# Design review: a three-helix minibinder against a nucleotidyl transferase domain

## The starting design and how it sits

The target is a polymerase nucleotidyl transferase domain-containing protein from the PVC group of bacteria, and the chain used here may be only one domain of it. The binder is a minibinder of 68 residues, built from three helices. Every structure and every outcome below was computed; nothing here was measured in an assay.

Target sequence: MVRSLSEIKKIVNAYKGELRRHNIRITKTILYGSYARGNPKPYSDIDLVVISPDLAKFPPLKRQELLARFTMDIDAPLEVIGYTPKELRNSNNTIFGQIIRETGKVLPA

Starting binder sequence: MKRILKNLLYTIIYFEDLVDDEEIKEQARKYIREALDLLERGASDEEMKKLAEPMEKFVKMVDKIMNQ

Predicted starting complex, target first:
């Protein structure tokens, strides 16, 4: 099932609400992957970058476990990676930072 | 298998971004490129599992180093 932008916004807002209940406030969301490129297939993941200063206290393995755990309550194929605002600014020379800059689309609030 | 590979990939992406050790960063880049290639061309679960096994070992090794 290919999701519309309206459906993606609802899914993203549900995820943001889940994180906020656990004291992680998301200040920006960036769509990437096939939905950002405009060529999703029916079973494409919704690939999302979340930006939150509250992630600074989580080292890599714990951060990914936390973000992935909160996707389990969302009835959609949501895949999440997260940065602080500072980490995003400092990712200019990394492989994934380049993917975000070249293909990412900021979702409005 | 795809979800498992993606979760390992995202953890390793953090290593390139956040870990201040050039040997770890270089190995992370290699795994990132390989995993992205498999995901892009829709590789089989068998191919994904073959890559995921050493990726998991790498994640555990770096996590252990970070906790010392």
């Amino acid at each position: 099932m290919v999701r519309s932008l309206s459906e993606i916004k609802k899914i993203v807002n549900a995820y943001k609400g889940e994180l906020r209940r656990h004291n992680i406030r998301i200040t920006k969301t960036i769509l990437y992957g096939s939905y950002a490129r405009g060529n999703p297939k029916p079973y494409s993941d919704i690939d999302l970058v979340v930006i939150s200063p509250d992630l600074a206290k989580f080292p890599p393995l714990k951060r990914q476990e936390l973000l992935a755990r909160f996707t389990m309550d969302i009835d959609a194929p949501l895949e999440v990676i997260g940065y602080t605002p500072k980490e995003l600014r400092n990712s200019n020379n990394t492989i994934f930072g380049q993917i975000i800059r070249e293909t990412g689309k900021v979702l409005p609030a | 298998m795809k979800r498992i590979l993606k979760n390992l990939l995202y953890t390793i992406i953090y290593f390139e971004d956040l870990v201040d050790d050039e040997e770890i960063k270089e190995q992370a880049r290699k795994y990132i490129r390989e995993a992205l290639d498999l995901l892009e061309r829709g590789a089989s679960d068998e191919e994904m599992k073959k890559l995921a096994e050493p990726m998991e070992k790498f994640v555990k090794m770096v996590d252990k180093i970070m906790n010392q």

Helix 1 of the binder did most of the work. Near its start, Lys2 and Lys6 formed salt bridges with the target's Asp45, Lys6 also paired with Asp47, and Arg3 paired with Glu79. In the middle, Tyr10 lay against the target's Gln64, Glu79 and Ile81 and hydrogen-bonded to Tyr32. Ile13 touched Ile81 and Phe96, while Tyr14 covered Pro60, Arg63, Gln64, Ile81, Gly82 and Tyr83. Thr11 touched Leu61, and Phe15 touched Pro60.

Toward the end of that helix, the side chain of Glu16 hydrogen-bonded to the backbone of the target's Ile95, Asp17 hydrogen-bonded to Tyr83 and Thr94, and Leu18 met Glu87. The other two helices contributed at the edges: Arg29, Ile32 and Arg33 of helix 2 rested on Ile95, and Val59, Asp63 and Met66 of helix 3 reached Leu61 or Pro60.

Each step below was tried on the parent, meaning the best design up to that point.

## Step 1: D63A

D63A, on helix 3, scored below the starting design, which stayed the parent. Asp63 had rested against the target's Leu61, and the shorter Ala63 made no lasting contact. Elsewhere, Tyr10 lost its hydrogen bond to Tyr32 and its contact with Glu79, and Phe15 came away from Pro60. The likeliest reading is that losing the contact at Leu61 cost something, though the shifts on helix 1 may have mattered as much.

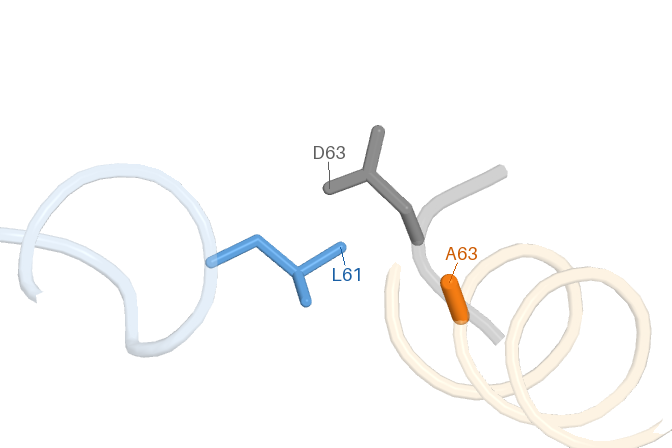
D63A beside the target's Leu61, with the old side chain in gray, the new one in orange and the target's residue in blue. Dashes in these pictures mark polar contacts in a single prediction; the description keeps to bonds found in a majority of the models.

## Step 2: D17L

The change D17L, near the end of helix 1, scored far above the parent and became the new parent. Asp17 had hydrogen-bonded to the target's Tyr83 and Thr94. Leu17 gave up both bonds and instead lay against Tyr83, Glu87, Asn90 and Ser91. A nonpolar side chain probably suits this surface better than a charged one, since it can rest on the ring of Tyr83 and the neighboring helix without leaving a charge partly buried. Tyr10 also exchanged its hydrogen bond to Tyr32 for one to Glu79, and Leu36 reached Ile99.

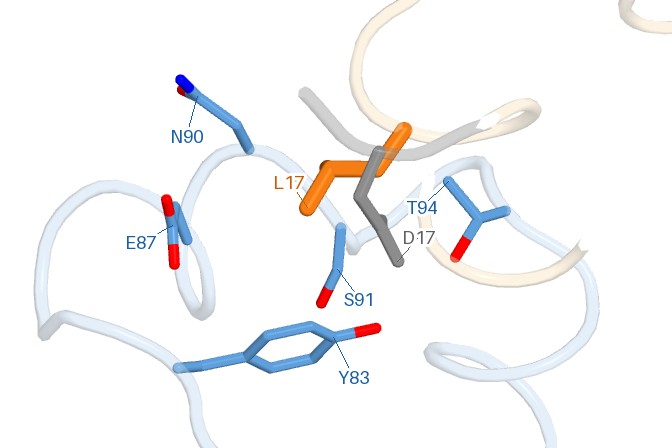
D17L with the target's Tyr83, Glu87, Asn90, Ser91 and Thr94.

## Step 3: K6Q

K6Q, close to the start of helix 1, came out level with the parent and was not carried forward. Lys6 had made salt bridges with the target's Asp45 and Asp47 while lying along Glu79. The uncharged Gln6 kept a hydrogen bond to Asp45 and the contact with Glu79, but lost Asp47. That remaining polar contact may have made up for part of the missing charge. Leu18 and Leu36 each lost a contact as well, with no visible effect on the outcome.

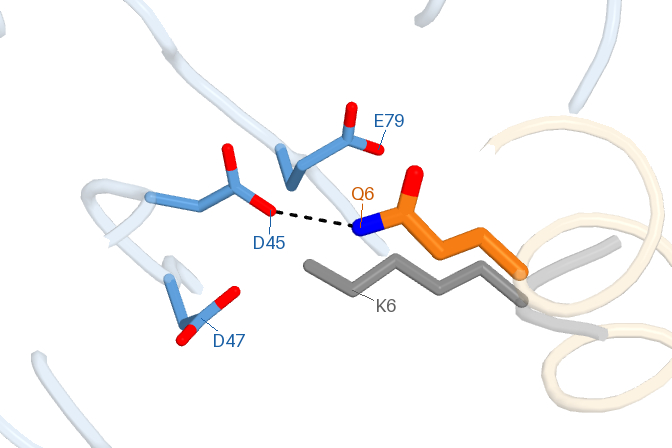
K6Q with the target's Asp45, Asp47 and Glu79.

## Step 4: I32K

I32K, on helix 2, scored far below the parent, so Ile32 stayed. In the parent, Ile32 rested against the target's Ile95, one nonpolar side chain on another. With Lys32 the prediction gave no placement that could be trusted, so there are no new contacts to interpret. A plausible cause is that a charged side chain is poorly matched to a nonpolar neighbor such as Ile95.

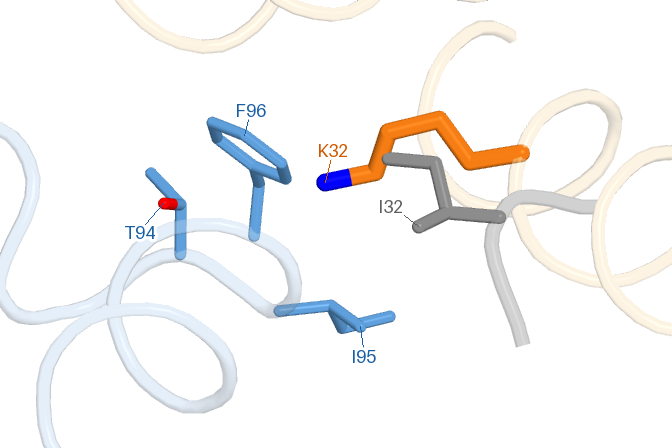
I32K with the target's Thr94, Ile95 and Phe96.

## Step 5: K60M + I65K

Two changes on helix 3, K60M and I65K, were made together and scored above the parent; the pair was carried forward. Neither Lys60 nor Ile65 had touched the target. Met60 only grazed Leu61, and Lys65 still touched nothing. On helix 1, Phe15 regained Pro60, Leu17 added Thr94, and Leu18 moved from Pro60 back to Glu87. These contacts do not really explain the gain, and the step cannot say which change was responsible.

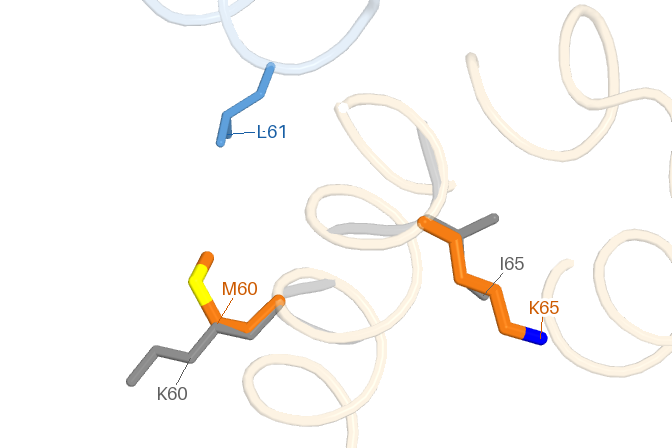
K60M and I65K near the target's Leu61, with the old binder laid onto the new pose.

## Step 6: F15L

F15L, on helix 1, scored about the same as the parent, and Phe15 was kept. Phe15 had touched the target's Pro60; the smaller Leu15 did not reach it. Tyr10 lost Glu79, Tyr14 lost Arg63 and Leu17 lost Thr94, while the binder's Glu40 picked up the target's Arg37. Since the score held despite these losses, the contact between Phe15 and Pro60 was probably a minor one.

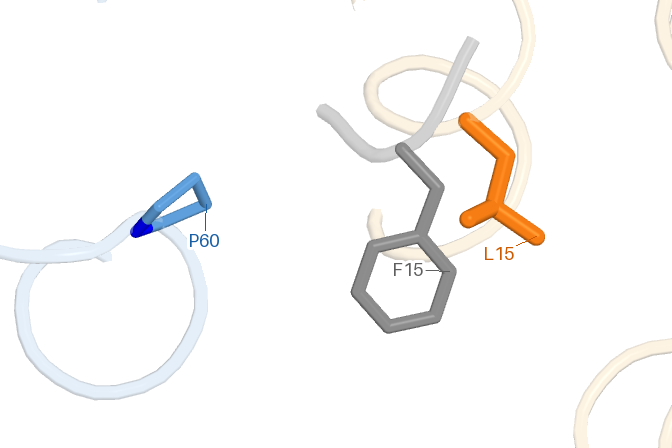
F15L beside the target's Pro60.

## Step 7: T11V

With T11V, in the middle of helix 1, the design scored above the parent and replaced it. Thr11 had touched only the target's Leu61. Val11, almost the same size but without the hydroxyl, lay against Pro60, Leu61 and Gln64. The probable reason is polarity: a fully nonpolar side chain fits better beside Pro60 and Leu61. Arg3 also gained a hydrogen bond to the target's Thr71, some distance from the change.

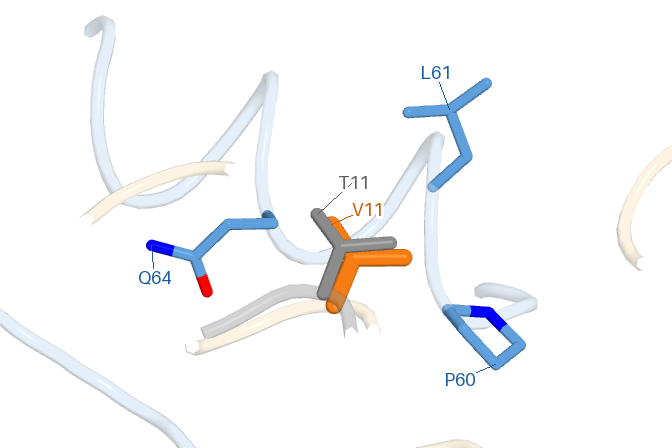
T11V with the target's Pro60, Leu61 and Gln64.

## Step 8: L17V + R29K

L17V on helix 1 and R29K on helix 2, tried together, scored below the parent, and neither was kept. Leu17 had touched the target's Tyr83, Glu87, Asn90, Ser91 and Thr94. The shorter Val17 held on to Tyr83, Glu87 and Ser91 but lost Asn90 and Thr94. Lys29 rested on Ile95 just as Arg29 had. Near the start of helix 1, Lys2 lost its salt bridge with Asp45, Lys6 lost Asp47, and Arg3 lost its bond to Thr71. The reduced reach of Val17 is a reasonable suspect, but the two changes were never separated.

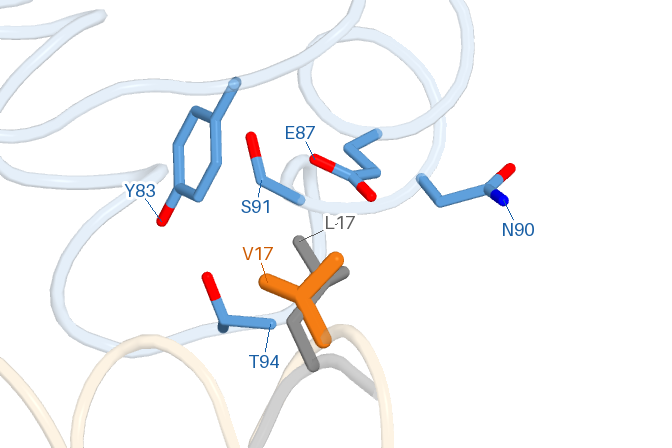
L17V with the target's Tyr83, Glu87, Asn90, Ser91 and Thr94.

## Step 9: K64E

K64E, on helix 3, made no real difference to the score, and the parent stood. Neither Lys64 nor Glu64 touched the target, and no other contact changed. Reversing the charge here seems to matter little because the position faces away from the interface.

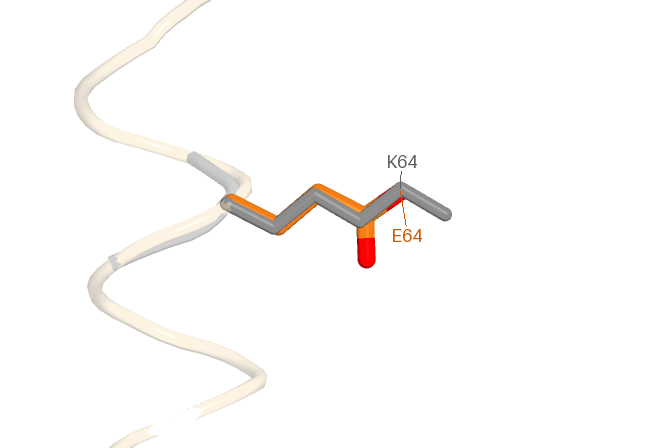
K64E, with no target residue close enough to be drawn.

## Step 10: K6R

K6R returned to helix 1 and again matched the parent, which kept its lysine. Arg6 reproduced what Lys6 had done, with salt bridges to the target's Asp45 and Asp47 and contact with Glu79. Tyr10 swapped its hydrogen bond from Glu79 to Tyr32 and touched Val80, and Arg3 lost its bond to Thr71. One positive side chain replaced another, so an even result is unsurprising.

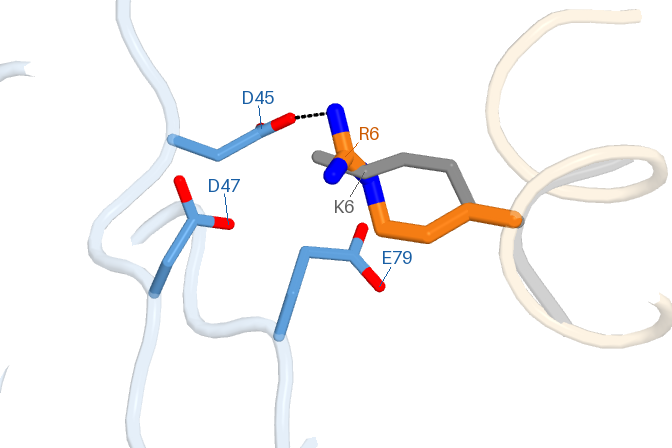
K6R with the target's Asp45, Asp47 and Glu79.

## Step 11: M60Q

M60Q, on helix 3, was also level with the parent and was not adopted. Met60 had only brushed the target's Leu61, and the polar Gln60 lost even that. Arg3 again let go of Thr71. So slight a contact was probably worth little, which suggests that Met60 itself adds little to the design.

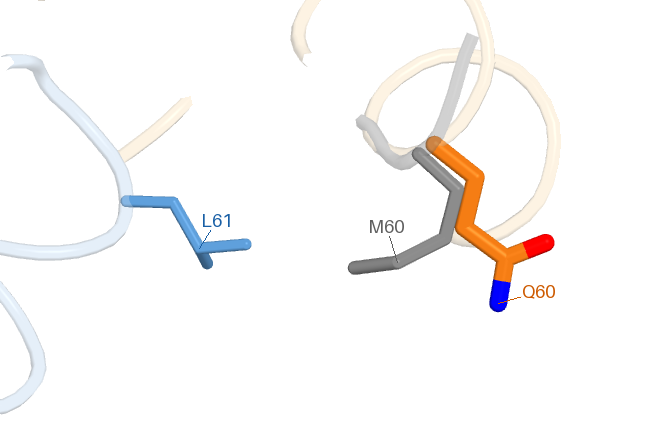
M60Q beside the target's Leu61.

## Step 12: K6V

K6V, a third change at this position on helix 1, scored about the same as the parent, and Lys6 remained. Val6 could form no salt bridge, so Asp45 and Asp47 both lost their partner here, though the contact with the target's Glu79 survived. Nearby, Asn7 gained a hydrogen bond to Gln64, and Tyr10 turned from Glu79 to Tyr32 and touched Val80. The salt bridges of Lys6, exposed to water or offset by these new contacts, seem to add little to the predicted binding.

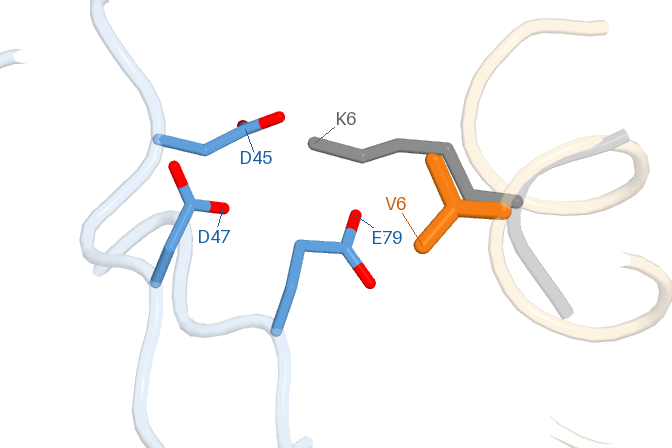
K6V with the target's Asp45, Asp47 and Glu79.

## Step 13: R3I + R33W

R3I on helix 1 and R33W on helix 2 were tested as a pair, and the result was no clear change from the parent, which was retained. Arg3 had formed a salt bridge with the target's Glu79 and a hydrogen bond to Thr71; Ile3 made no lasting contact. Trp33 rested on Ile95, as Arg33 had. Lys6 also lost Asp47. Either Arg3 counts for little, or Trp33 made up for its loss; the pair cannot tell these apart.

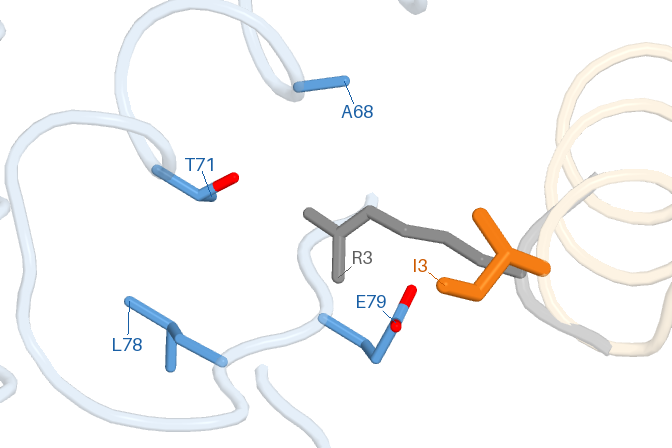
R3I with the target's Ala68, Thr71, Leu78 and Glu79.

## Step 14: E34Q

E34Q, on helix 2, left the score about where it was, and the parent carried on. Neither Glu34 nor Gln34 touched the target. The only difference in contacts was the hydrogen bond from Arg3 to Thr71, which disappeared. Removing a charge this far from the target would be expected to have little effect.

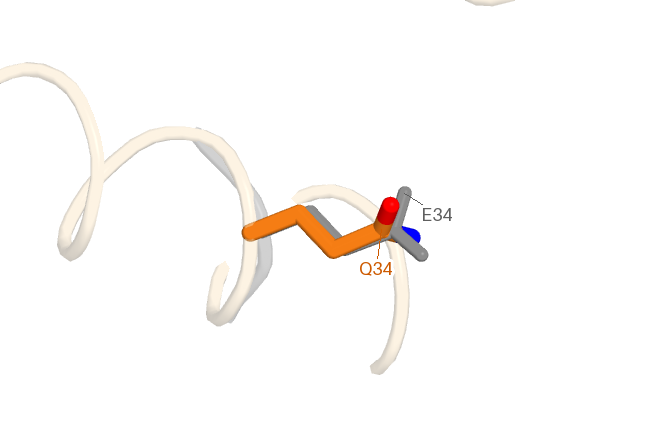
E34Q, with no target residue close enough to be drawn.

## Step 15: L18M

L18M, at the end of helix 1, ended even with the parent, so Leu18 stayed. Leu18 had touched the target's Glu87, whereas Met18 turned to Pro60. Both side chains are nonpolar and similar in size, and one modest contact appears to have stood in for the other. Arg3 lost Thr71 once more.

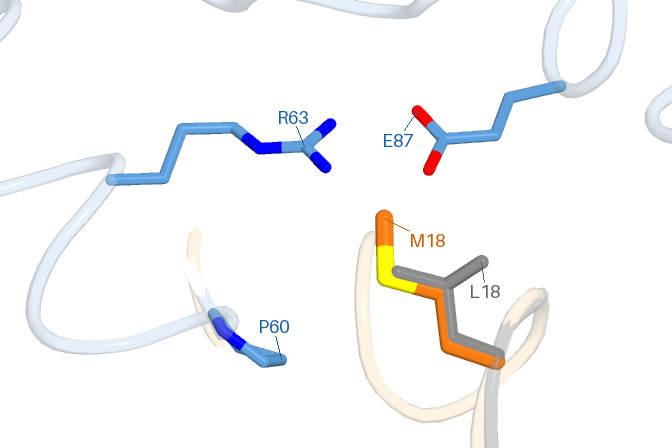
L18M with the target's Pro60, Arg63 and Glu87.

## Step 16: D63Y

D63Y came back to the helix 3 position of step 1 and scored below the parent, so Asp63 was kept. Asp63 had rested on the target's Leu61, and the much larger Tyr63 only skimmed it. Val11 lost Pro60, Tyr10 lost Glu79 and Arg3 lost Thr71, while Glu16 touched Ile95 and Glu40 formed a salt bridge with Arg37. Both a smaller and a larger side chain weakened the contact at Leu61, so Asp63 may simply be the right size there.

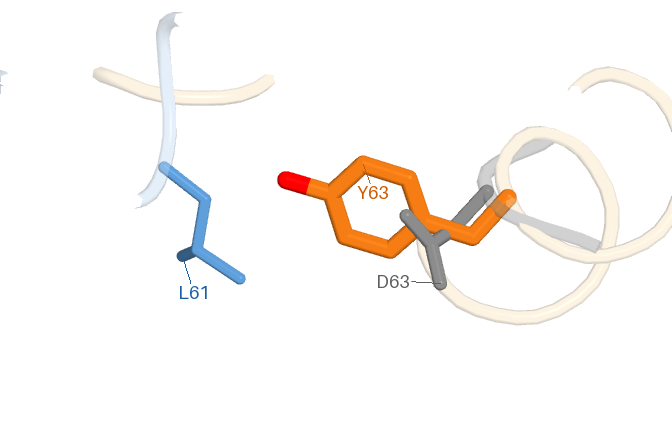
D63Y near the target's Leu61, with the old binder laid onto the new pose.

## Step 17: K2R + V11I

K2R and V11I, both on helix 1, together scored about the same as the parent, and neither was taken up. Arg2 kept the salt bridge with the target's Asp45. Ile11 held Leu61 and Gln64 but lost Pro60, while Val59 gained Leu61 and Arg3 lost Thr71. The extra bulk of Ile11 brought no evident benefit, perhaps because Val11 already filled the space.

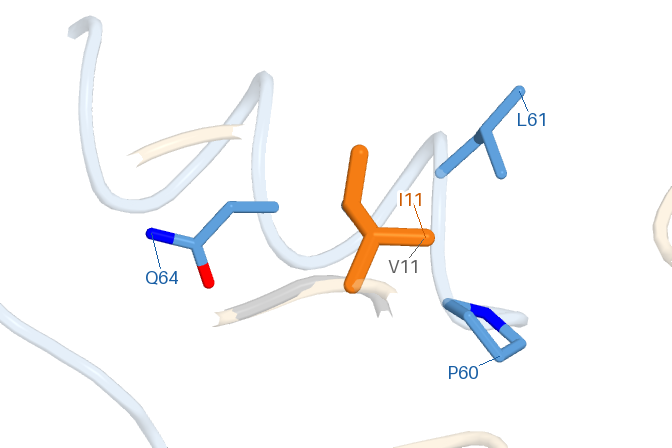
V11I with the target's Pro60, Leu61 and Gln64.

## The best design

The best design was the parent left by step 7. It carries D17L, K60M, I65K and T11V, and it scored far above the starting design, with a confidently predicted interface.

Final binder sequence: MKRILKNLLYVIIYFELLVDDEEIKEQARKYIREALDLLERGASDEEMKKLAEPMEKFVMMVDKKMNQ

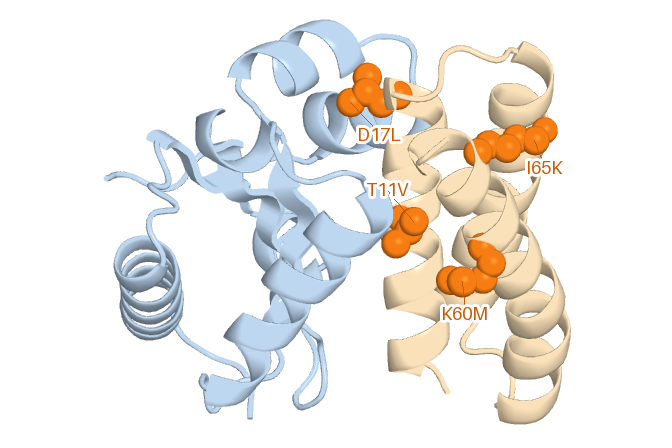
The whole final complex, with the target in pale blue, the binder in pale orange and the side chains that differ from the start as orange spheres.

## What this target wants from a binder

The predictions favor a binder whose first helix lies across the target with a nonpolar face. Position 17 showed this most clearly. It faces Tyr83, Glu87, Asn90, Ser91 and Thr94 of the target, and leucine was strongly preferred to aspartate. Valine may be too short, but it was tried only alongside R29K. Position 11, beside Pro60 and Leu61, favored valine over threonine, and isoleucine, tried with K2R, added nothing.

On helix 2, position 32 should stay nonpolar against the target's Ile95, and lysine there is the change to avoid most firmly. On helix 3, Asp63 is best left alone, since both alanine and tyrosine scored lower.

The charged contacts near the start of helix 1 look more forgiving. Glutamine, arginine and valine all matched lysine at position 6, even when the salt bridges to Asp45 and Asp47 were gone. Arg3 may be equally replaceable, but it was tested only together with R33W. Positions 15 and 18 accepted another nonpolar side chain, and positions 34 and 64, which do not touch the target, accepted a change of charge.

The gain from K60M and I65K remains unassigned. Glutamine later did as well as methionine at position 60, which hints that Lys65 matters more, but I65K was never tried alone. Tyr10, Ile13, Tyr14 and Glu16 held central contacts throughout and were never changed, so their importance is inferred from where they sit rather than tested.